Researcher: The target is a small ubiquitin-related modifier (SUMO), with this sequence: MGDEKKSNETEHINLKVLGQDNAVVQFKIKKHTPLRKLMGAYCERAGLSMQVVRFRFDGTPINETDTPTSLGMEEGDTIEVYQQQTGGYC

The binder is a nanobody, which starts as: EVQLQASGGGLVQAGGSLRLSCAASRSISNVLLAGWYRQAPGKQRELVASIVSYDIEIYPDSVKGRFAISRDNAENTVYLQMNSLKPEDTAVYYCNTRYSGGREFWGQGTQVTVSS

Computed backbone of the complex, before any changes:
Amino acid sequence: MGDEKKSNETEHINLKVLGQDNAVVQFKIKKHTPLRKLMGAYCERAGLSMQVVRFRFDGTPINETDTPTSLGMEEGDTIEVYQQQTGGYC
Amino acid sequence: EVQLQASGGGLVQAGGSLRLSCAASRSISNVLLAGWYRQAPGKQRELVASIVSYDIEIYPDSVKGRFAISRDNAENTVYLQMNSLKPEDTAVYYCNTRYSGGREFWGQGTQVTVSS
Repeated sequence: MGDEKKSNETEHINLKVLGQDNAVVQFKIKKHTPLRKLMGAYCERAGLSMQVVRFRFDGTPINETDTPTSLGMEEGDTIEVYQQQTGGYC
Repeated sequence: EVQLQASGGGLVQAGGSLRLSCAASRSISNVLLAGWYRQAPGKQRELVASIVSYDIEIYPDSVKGRFAISRDNAENTVYLQMNSLKPEDTAVYYCNTRYSGGREFWGQGTQVTVSS
């Protein structure tokens, strides 16, 4: 009758991250993990800065504090990665 | 200085399974990134699995659903479970770790050969 301290750690979800080149990378994360960690891990693997990419779920921008739970993500859902256009800086 | 010892490779028939182990000489409790890479002759080294901060696992589509990475902090070991192996999985498999603060270490590699 103890606490179920590890219930959140065992609740994982598999998500796909789809780049603009149609490359798909599978992420398995805990449902309460801030998506900033996913976005950072993607950028680290890809050699990109988070300043030049944006992440969307179902067309809606993902905030760094969102979680799979807060966005209602389900198993196998896809996150889309876009490079941010910065033409106004030139 | 951290030493990583990769083991568990070998010869296996297509469709078979192997479990690789990467034993660290020091605690891995503060490891930011741990991962497995592979390199076949004449090809560039490629990521096959990564685990970030204990709660994010990353896999390329080429191993989707077949490989699983895990870590055991009590044993200072990172594992790669490889199932449904294919001849194209034949390579030398390397593990690595990166700690907070940017220190990164690599194992020497273990050969995995998958026969048809």

Where do they meet?

Modeller: Along the target's strand from Val24 to Ile29 and the neighbouring helix, which carries Lys37, Ala41, Glu44 and Arg45. The nanobody's CDR2 lies against the strand, with support from CDR1, CDR3 and the framework. Numbering is sequential along each chain, with no antibody scheme. All structures and binding effects here are computed, and only experiments could confirm them.

Researcher: Each design builds on the best so far, the parent sequence. How would you classify the effect of p.Asp55Trp/p.Ile56Tyr on binding?

Modeller: In CDR2, Asp55 forms a salt bridge with the target's Lys37, and Ile56 rests against its Phe27, Ile29, Thr33 and Lys37. Predicted binding is greatly decreased. No reliable complex emerges. A charge pair is removed, and two large rings may crowd the space between strand and helix.

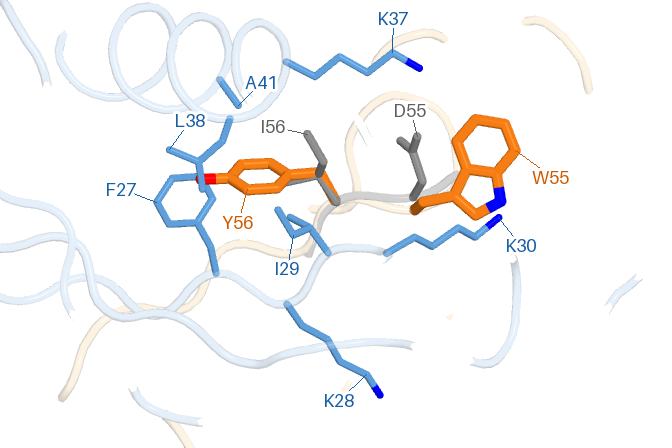
Replacements p.Asp55Trp/p.Ile56Tyr near target Phe27, Ile29 and Lys37, with old side chains gray, new ones orange and target residues blue. Dashes in these pictures mark polar contacts in a single prediction; only those that persist from model to model count as bonds in the text.

Researcher: Where does p.Leu33Val/p.Ile58Thr stand relative to the parent sequence?

Modeller: Leu33 in CDR1 touches the target's Glu44, while Ile58 in CDR2 meets its Phe27 and Ala41. The design is predicted to fall far behind, without a dependable pose. Both side chains shrink, and threonine probably makes a poor partner for that nonpolar patch.

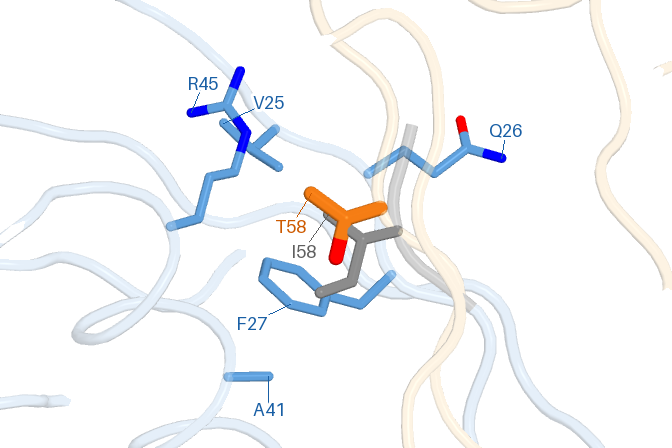
Replacement p.Ile58Thr beside target Phe27 and Ala41.

Researcher: Up, down or flat for p.Ile58Tyr/p.Arg98Lys?

Modeller: Ile58 covers that same patch, and Arg98 in CDR3 makes a salt bridge with the target's Glu44. The prediction is sharply down, with the binder's placement uncertain. Lysine keeps the positive charge, so the rigid tyrosine ring is the likelier misfit.

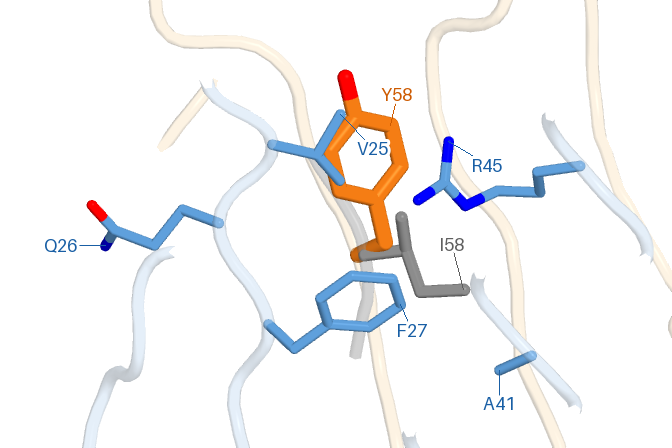
Replacement p.Ile58Tyr near target Phe27, Ala41 and Arg45.

Researcher: Is p.Val52Thr/p.Tyr54Val likely to be harmful?

Modeller: Both are in CDR2, where Val52 grazes the target's Ala41 and Tyr54 has no consistent contact. No, the pair is predicted to be beneficial, and joins the parent sequence. Thr52 still only grazes Ala41, but Val54 settles against the target's Lys37. The binder's Leu33 gains contact with Arg45, although its Asp55 loses the salt bridge. A compact nonpolar group may suit lysine's hydrocarbon stem, but the two replacements cannot be credited separately.

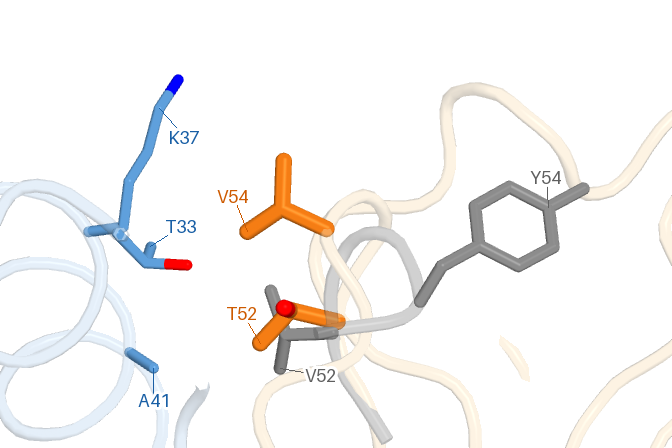
Replacements p.Val52Thr/p.Tyr54Val near target Lys37 and Ala41.

Researcher: What happens to binding with p.Ile58Pro/p.Arg98Lys?

Modeller: Ile58 now rests on the target's Phe27, and Arg98 engages both the side chain and backbone of its Glu44. Computed binding drops steeply, and no convincing pose remains. The binder's positions 57 and 59 hydrogen-bond to the target strand through their backbone, and a proline between them could distort that pairing.

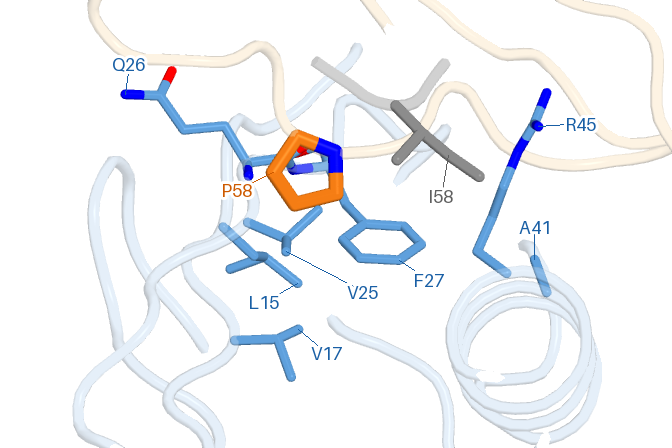
Replacement p.Ile58Pro near target Val25, Gln26 and Phe27.

Researcher: Is binding increased, decreased or unchanged by p.Leu33Ile/p.Thr52Val?

Modeller: Leu33 lies against the target's Glu44 and Arg45, and Thr52 brushes its Ala41. Predicted binding is much decreased. Ile33 keeps only Glu44, while Val52 sits more firmly on Ala41. The binder's Ser50 gains contact with Arg45 and its Asp55 salt bridge returns, but its Asp61 loses a hydrogen bond to Gln26 and its Arg98 loses packing against Glu44. Isoleucine's earlier branch may fit the helix less well, though these mixed changes hardly explain so large a loss.

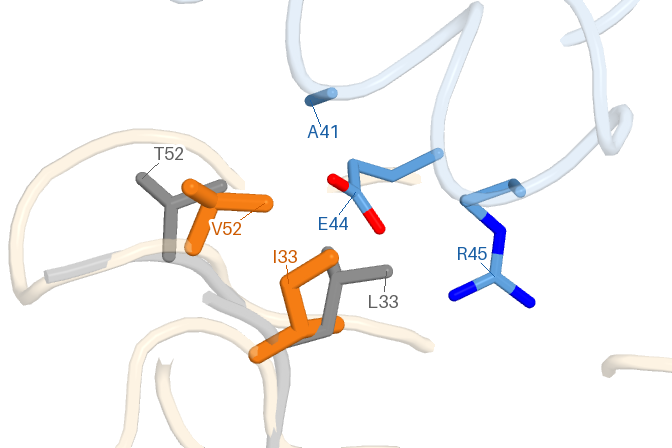
Replacements p.Leu33Ile/p.Thr52Val beside target Ala41, Glu44 and Arg45.

Researcher: How does p.Val54Tyr/p.Ile58Pro compare with the parent sequence?

Modeller: Val54 contacts the target's Lys37, and Ile58 its Phe27. It ranks far behind in the predictions, with no settled pose. The starting design docks with Tyr54, so suspicion again falls on proline in the paired strand.

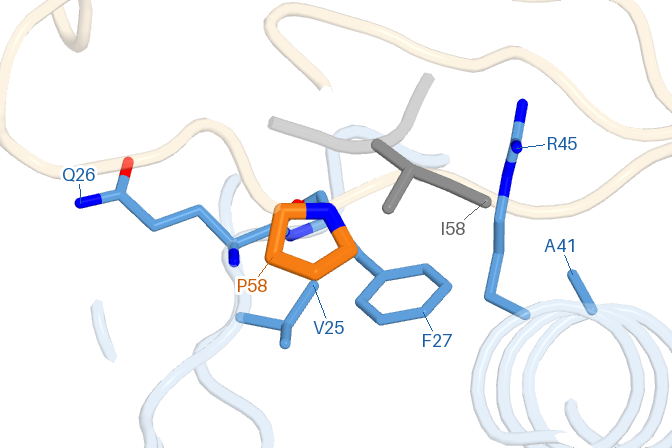
Replacement p.Ile58Pro near target Gln26, Phe27 and Ala41.

Researcher: Does p.Val54Ile/p.Tyr59Leu send binding up, down or neither?

Modeller: Val54 leans on the target's Lys37, and Tyr59 in CDR2 shares a backbone hydrogen bond with its Gln26. Far down, by prediction, and without a credible complex. Leucine could make the same backbone bond, so the contacts leave this unexplained. Perhaps the tyrosine ring supports the binder's own strand.

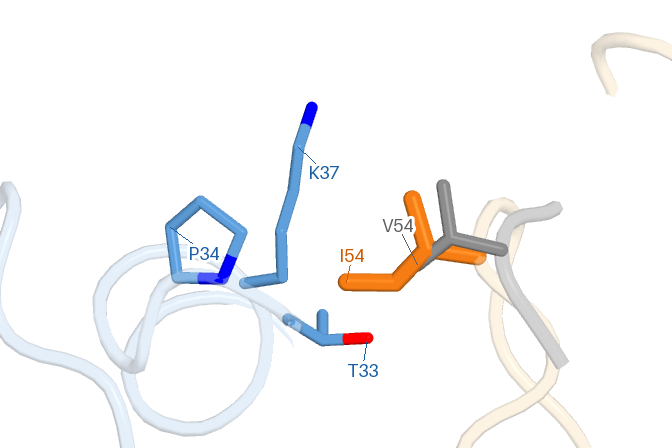
Replacement p.Val54Ile near target Thr33, Pro34 and Lys37.

Researcher: Would p.Glu57Asp/p.Ile58Leu do harm?

Modeller: Glu57 in CDR2 lies along the target's Lys28 and pairs with its backbone, and Ile58 touches Phe27. Yes, severe harm is predicted, leaving no trustworthy pose. Both replacements look mild, but aspartate is shorter and less suited to strands, and leucine branches at a different point. Either could upset a close fit.

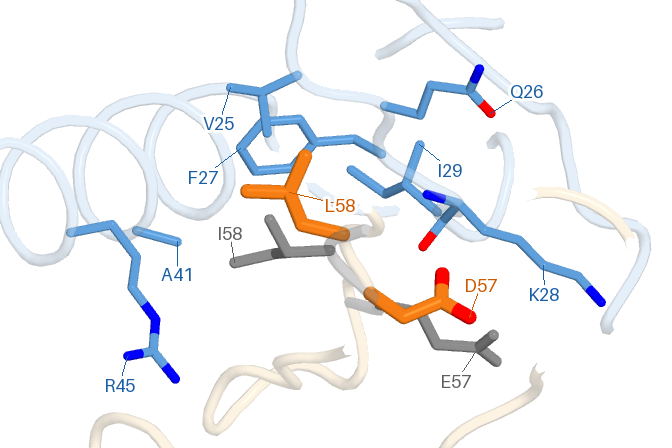
Replacements p.Glu57Asp/p.Ile58Leu beside target Phe27 and Lys28.

Researcher: Suppose p.Val54Thr/p.Ile56Phe goes in. What happens?

Modeller: Both old residues touch the target's Lys37, and Ile56 also reaches Phe27 and Ile29. Modelled binding falls heavily, and the docking becomes unreliable. As with tyrosine, a ring at 56 may be too bulky, while threonine makes position 54 more polar.

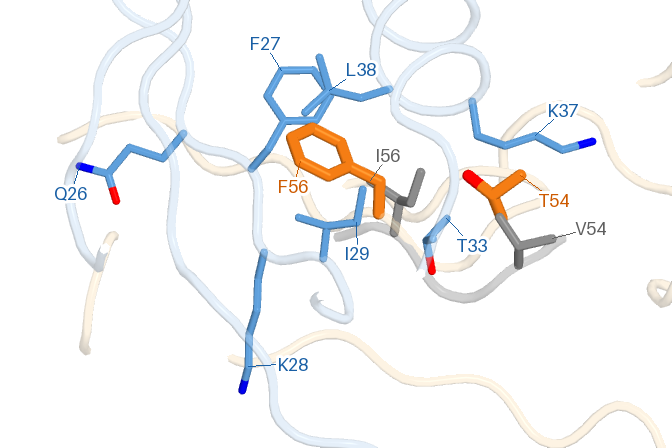
Replacements p.Val54Thr/p.Ile56Phe near target Phe27, Ile29 and Lys37.

Researcher: How would you classify p.Leu33Arg/p.Tyr59Val?

Modeller: Leu33 spans the target's Glu44 and Arg45, and Tyr59 pairs with the backbone of its Gln26. Expected binding is strongly decreased, with no clear pose. An arginine at 33 could attract Glu44 but also repel Arg45, and the loss of the ring at 59 may contribute.

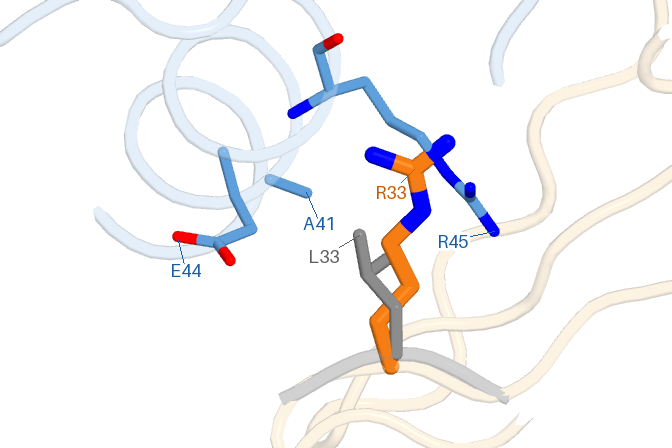
Replacement p.Leu33Arg near target Glu44 and Arg45.

Researcher: Is p.Glu57Trp/p.Tyr59Val ahead of the parent sequence, behind or level?

Modeller: These residues hold the backbone of the target's Lys28 and Gln26, respectively. The prediction puts it far behind, unable to place the binder securely. Tryptophan removes a negative charge beside Lys28, and both side chains of the strand pairing change together. Backbone bonds may depend on the side chains that position them.

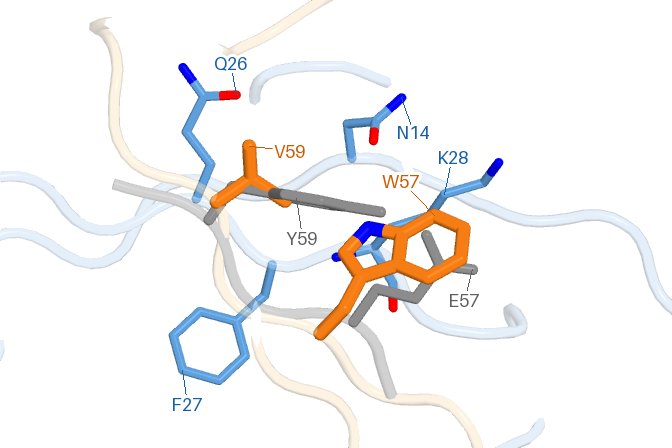
Replacements p.Glu57Trp/p.Tyr59Val beside target Gln26 and Lys28.

Researcher: Which way does binding go with p.Ser53Asp/p.Tyr99Trp?

Modeller: Neither Ser53 in CDR2 nor Tyr99 in CDR3 keeps a regular contact with the target. Predicted binding goes up, and both replacements enter the parent sequence. The new residues make no lasting contact either, so the interface does not explain the gain. An effect on loop shape is possible.

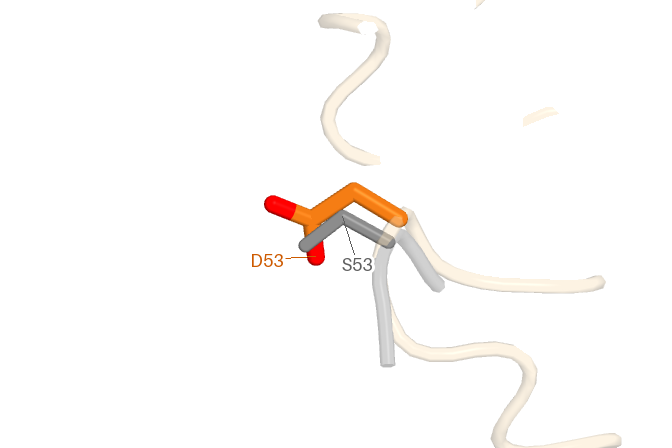
Replacement p.Ser53Asp, with no target residue near enough to draw.

Researcher: Is p.Ile56Thr/p.Ile58Val likely to hurt?

Modeller: The two isoleucines share the target's Phe27, with Ile56 also meeting Ile29 and Lys37. Yes, it is predicted to be very harmful, and yields no firm pose. Shortening both probably leaves the nonpolar groove underfilled, and threonine brings a hydroxyl into it.

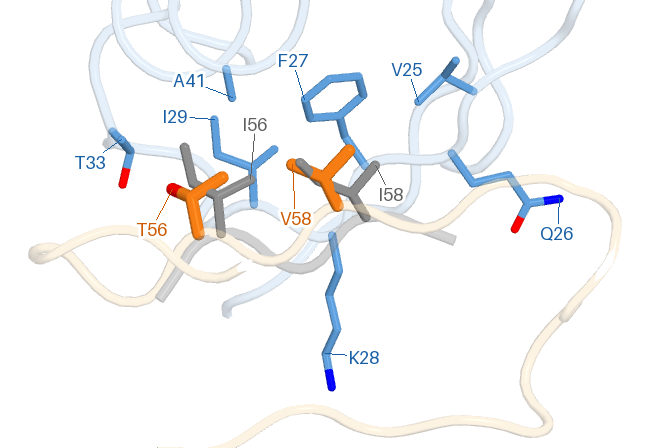
Replacements p.Ile56Thr/p.Ile58Val near target Phe27, Ile29 and Ala41.

Researcher: What follows from introducing p.Ile58Met/p.Arg98Lys?

Modeller: In this parent, Ile58 touches the target's Phe27, and Arg98 only skims its Glu44. Computed binding increases, and the pair is carried forward. Met58 reaches Phe27, Ala41 and Arg45, while Lys98 lies against Glu44 and forms a salt bridge. The binder's Lys64 also gains contact with Gln26. Long, flexible methionine seems able to span strand and helix. Lys98 also appears in two poor designs, which points to tyrosine and proline at 58 as their problem, but its share of this gain is unknown.

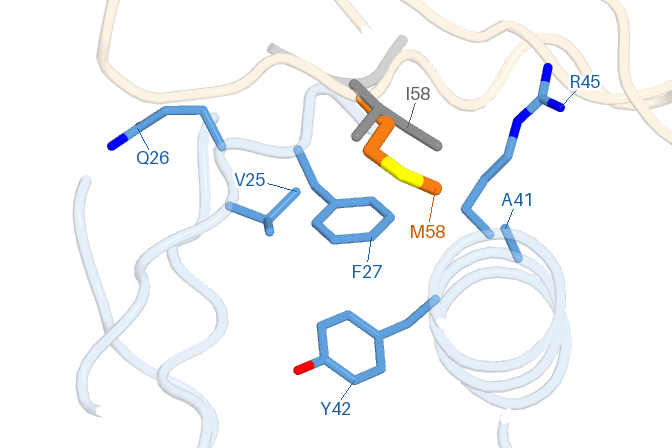
Replacement p.Ile58Met among target Phe27, Ala41 and Arg45.

Researcher: Increased, decreased or unchanged with p.Val54Tyr/p.Met58Val?

Modeller: Val54 meets the target's Lys37, and Met58 bridges its Phe27, Ala41 and Arg45. Predicted binding is decreased. Tyr54 retains Lys37, but Val58 touches only Phe27, and the binder's Leu33 loses Glu44. Valine is probably too short to reach the helix.

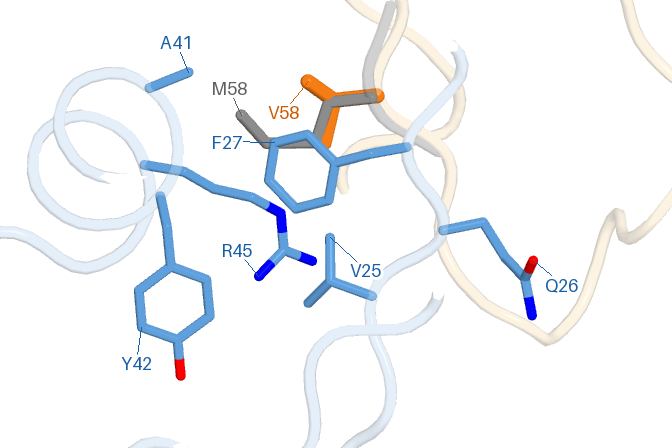
Replacement p.Met58Val near target Phe27, Ala41 and Arg45.

Researcher: Where does p.Ile56Leu/p.Met58Val rank against the parent sequence?

Modeller: Ile56 sits against the target's Phe27, Ile29 and Lys37, and Met58 links strand to helix. It comes out far behind in the predictions. Leu56 keeps those partners and adds Leu38, yet Val58 again holds only Phe27. The binder's Leu33 loses Glu44, and its Lys64 loses Gln26. The larger drop than in the previous Val58 design suggests leucine fits poorly despite its extra contact, though position 54 differs too.

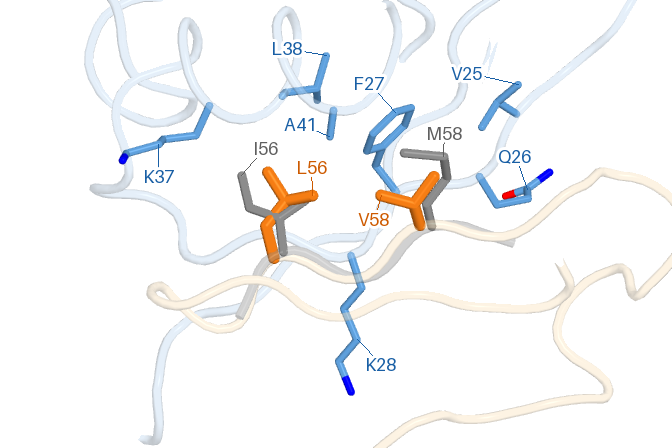
Replacements p.Ile56Leu/p.Met58Val near target Phe27, Lys37 and Leu38.

Researcher: Up, down or flat with p.Leu33Ile/p.Tyr59Asp?

Modeller: Leu33 rests on the target's Glu44 and Arg45, and Tyr59 bonds to the Gln26 backbone. Modelled binding is far down, with no well-defined complex. Aspartate tends to disfavor strands, and Ile33 features in an earlier large loss, so either could be responsible.

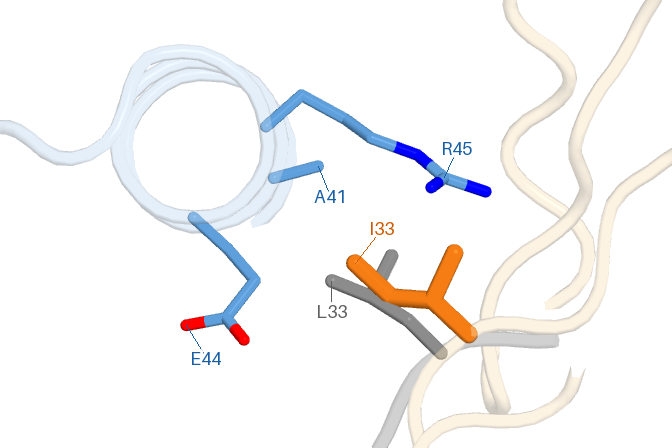
Replacement p.Leu33Ile beside target Glu44 and Arg45.

Researcher: Would p.Ser50Asn/p.Val54Gly be harmful?

Modeller: Ser50 in CDR2 hydrogen-bonds to the target's Arg45, and Val54 touches its Lys37. Yes, the predictions indicate harm. Asn50 makes only a glancing contact with Arg45, and Gly54 has no stable partner. The binder's Met58 also loses Arg45, and its Lys64 loses Gln26. The larger asparagine may disturb the fit around Arg45, while glycine has no side chain to offer Lys37.

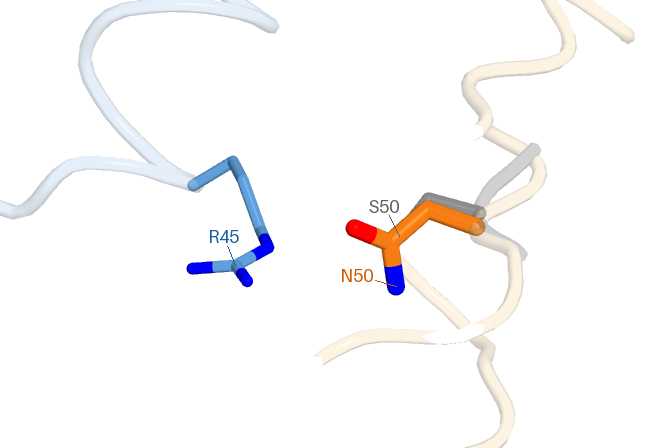
Replacement p.Ser50Asn beside target Arg45.

Researcher: Which design is best overall?

Modeller: The one carrying p.Val52Thr/p.Ser53Asp/p.Tyr54Val/p.Ile58Met/p.Arg98Lys/p.Tyr99Trp. It is predicted to bind far better than the start, with moderate confidence in its interface. Its sequence is: EVQLQASGGGLVQAGGSLRLSCAASRSISNVLLAGWYRQAPGKQRELVASITDVDIEMYPDSVKGRFAISRDNAENTVYLQMNSLKPEDTAVYYCNTKWSGGREFWGQGTQVTVSS

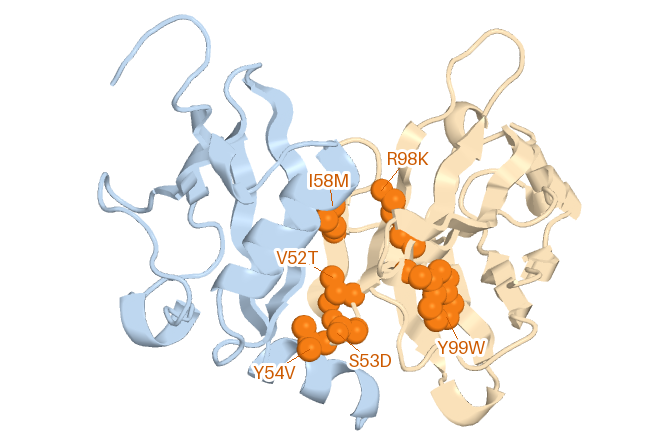
The final complex, with the target pale blue, the binder pale orange and side chains that differ from the start as orange spheres.

Researcher: What does this target want from a binder?

Modeller: The predictions favor a strand paired with the target's Gln26 and Lys28, here through the binder's Glu57 and Tyr59, with framework Asp61 and Lys64 also meeting Gln26. Between them and just upstream, nonpolar side chains should fill the groove: isoleucine at 56 against Phe27, Ile29 and Lys37, and flexible methionine at 58 across Phe27, Ala41 and Arg45.

Along the target helix, they favor valine at binder position 54 for Lys37, leucine at 33 for Glu44 and Arg45, and a positive charge at 98 for Glu44. The target's Arg45 takes hydrogen bonds from the binder's Ser50 and Tyr37, and packing from its Leu47.

They disfavor rings at 56 or 58, proline or short side chains at 58, and replacing Leu33, Glu57 or Tyr59. Even exchanges between leucine and isoleucine appear only in poor designs. Since every replacement comes in a pair, each single-position preference remains an inference.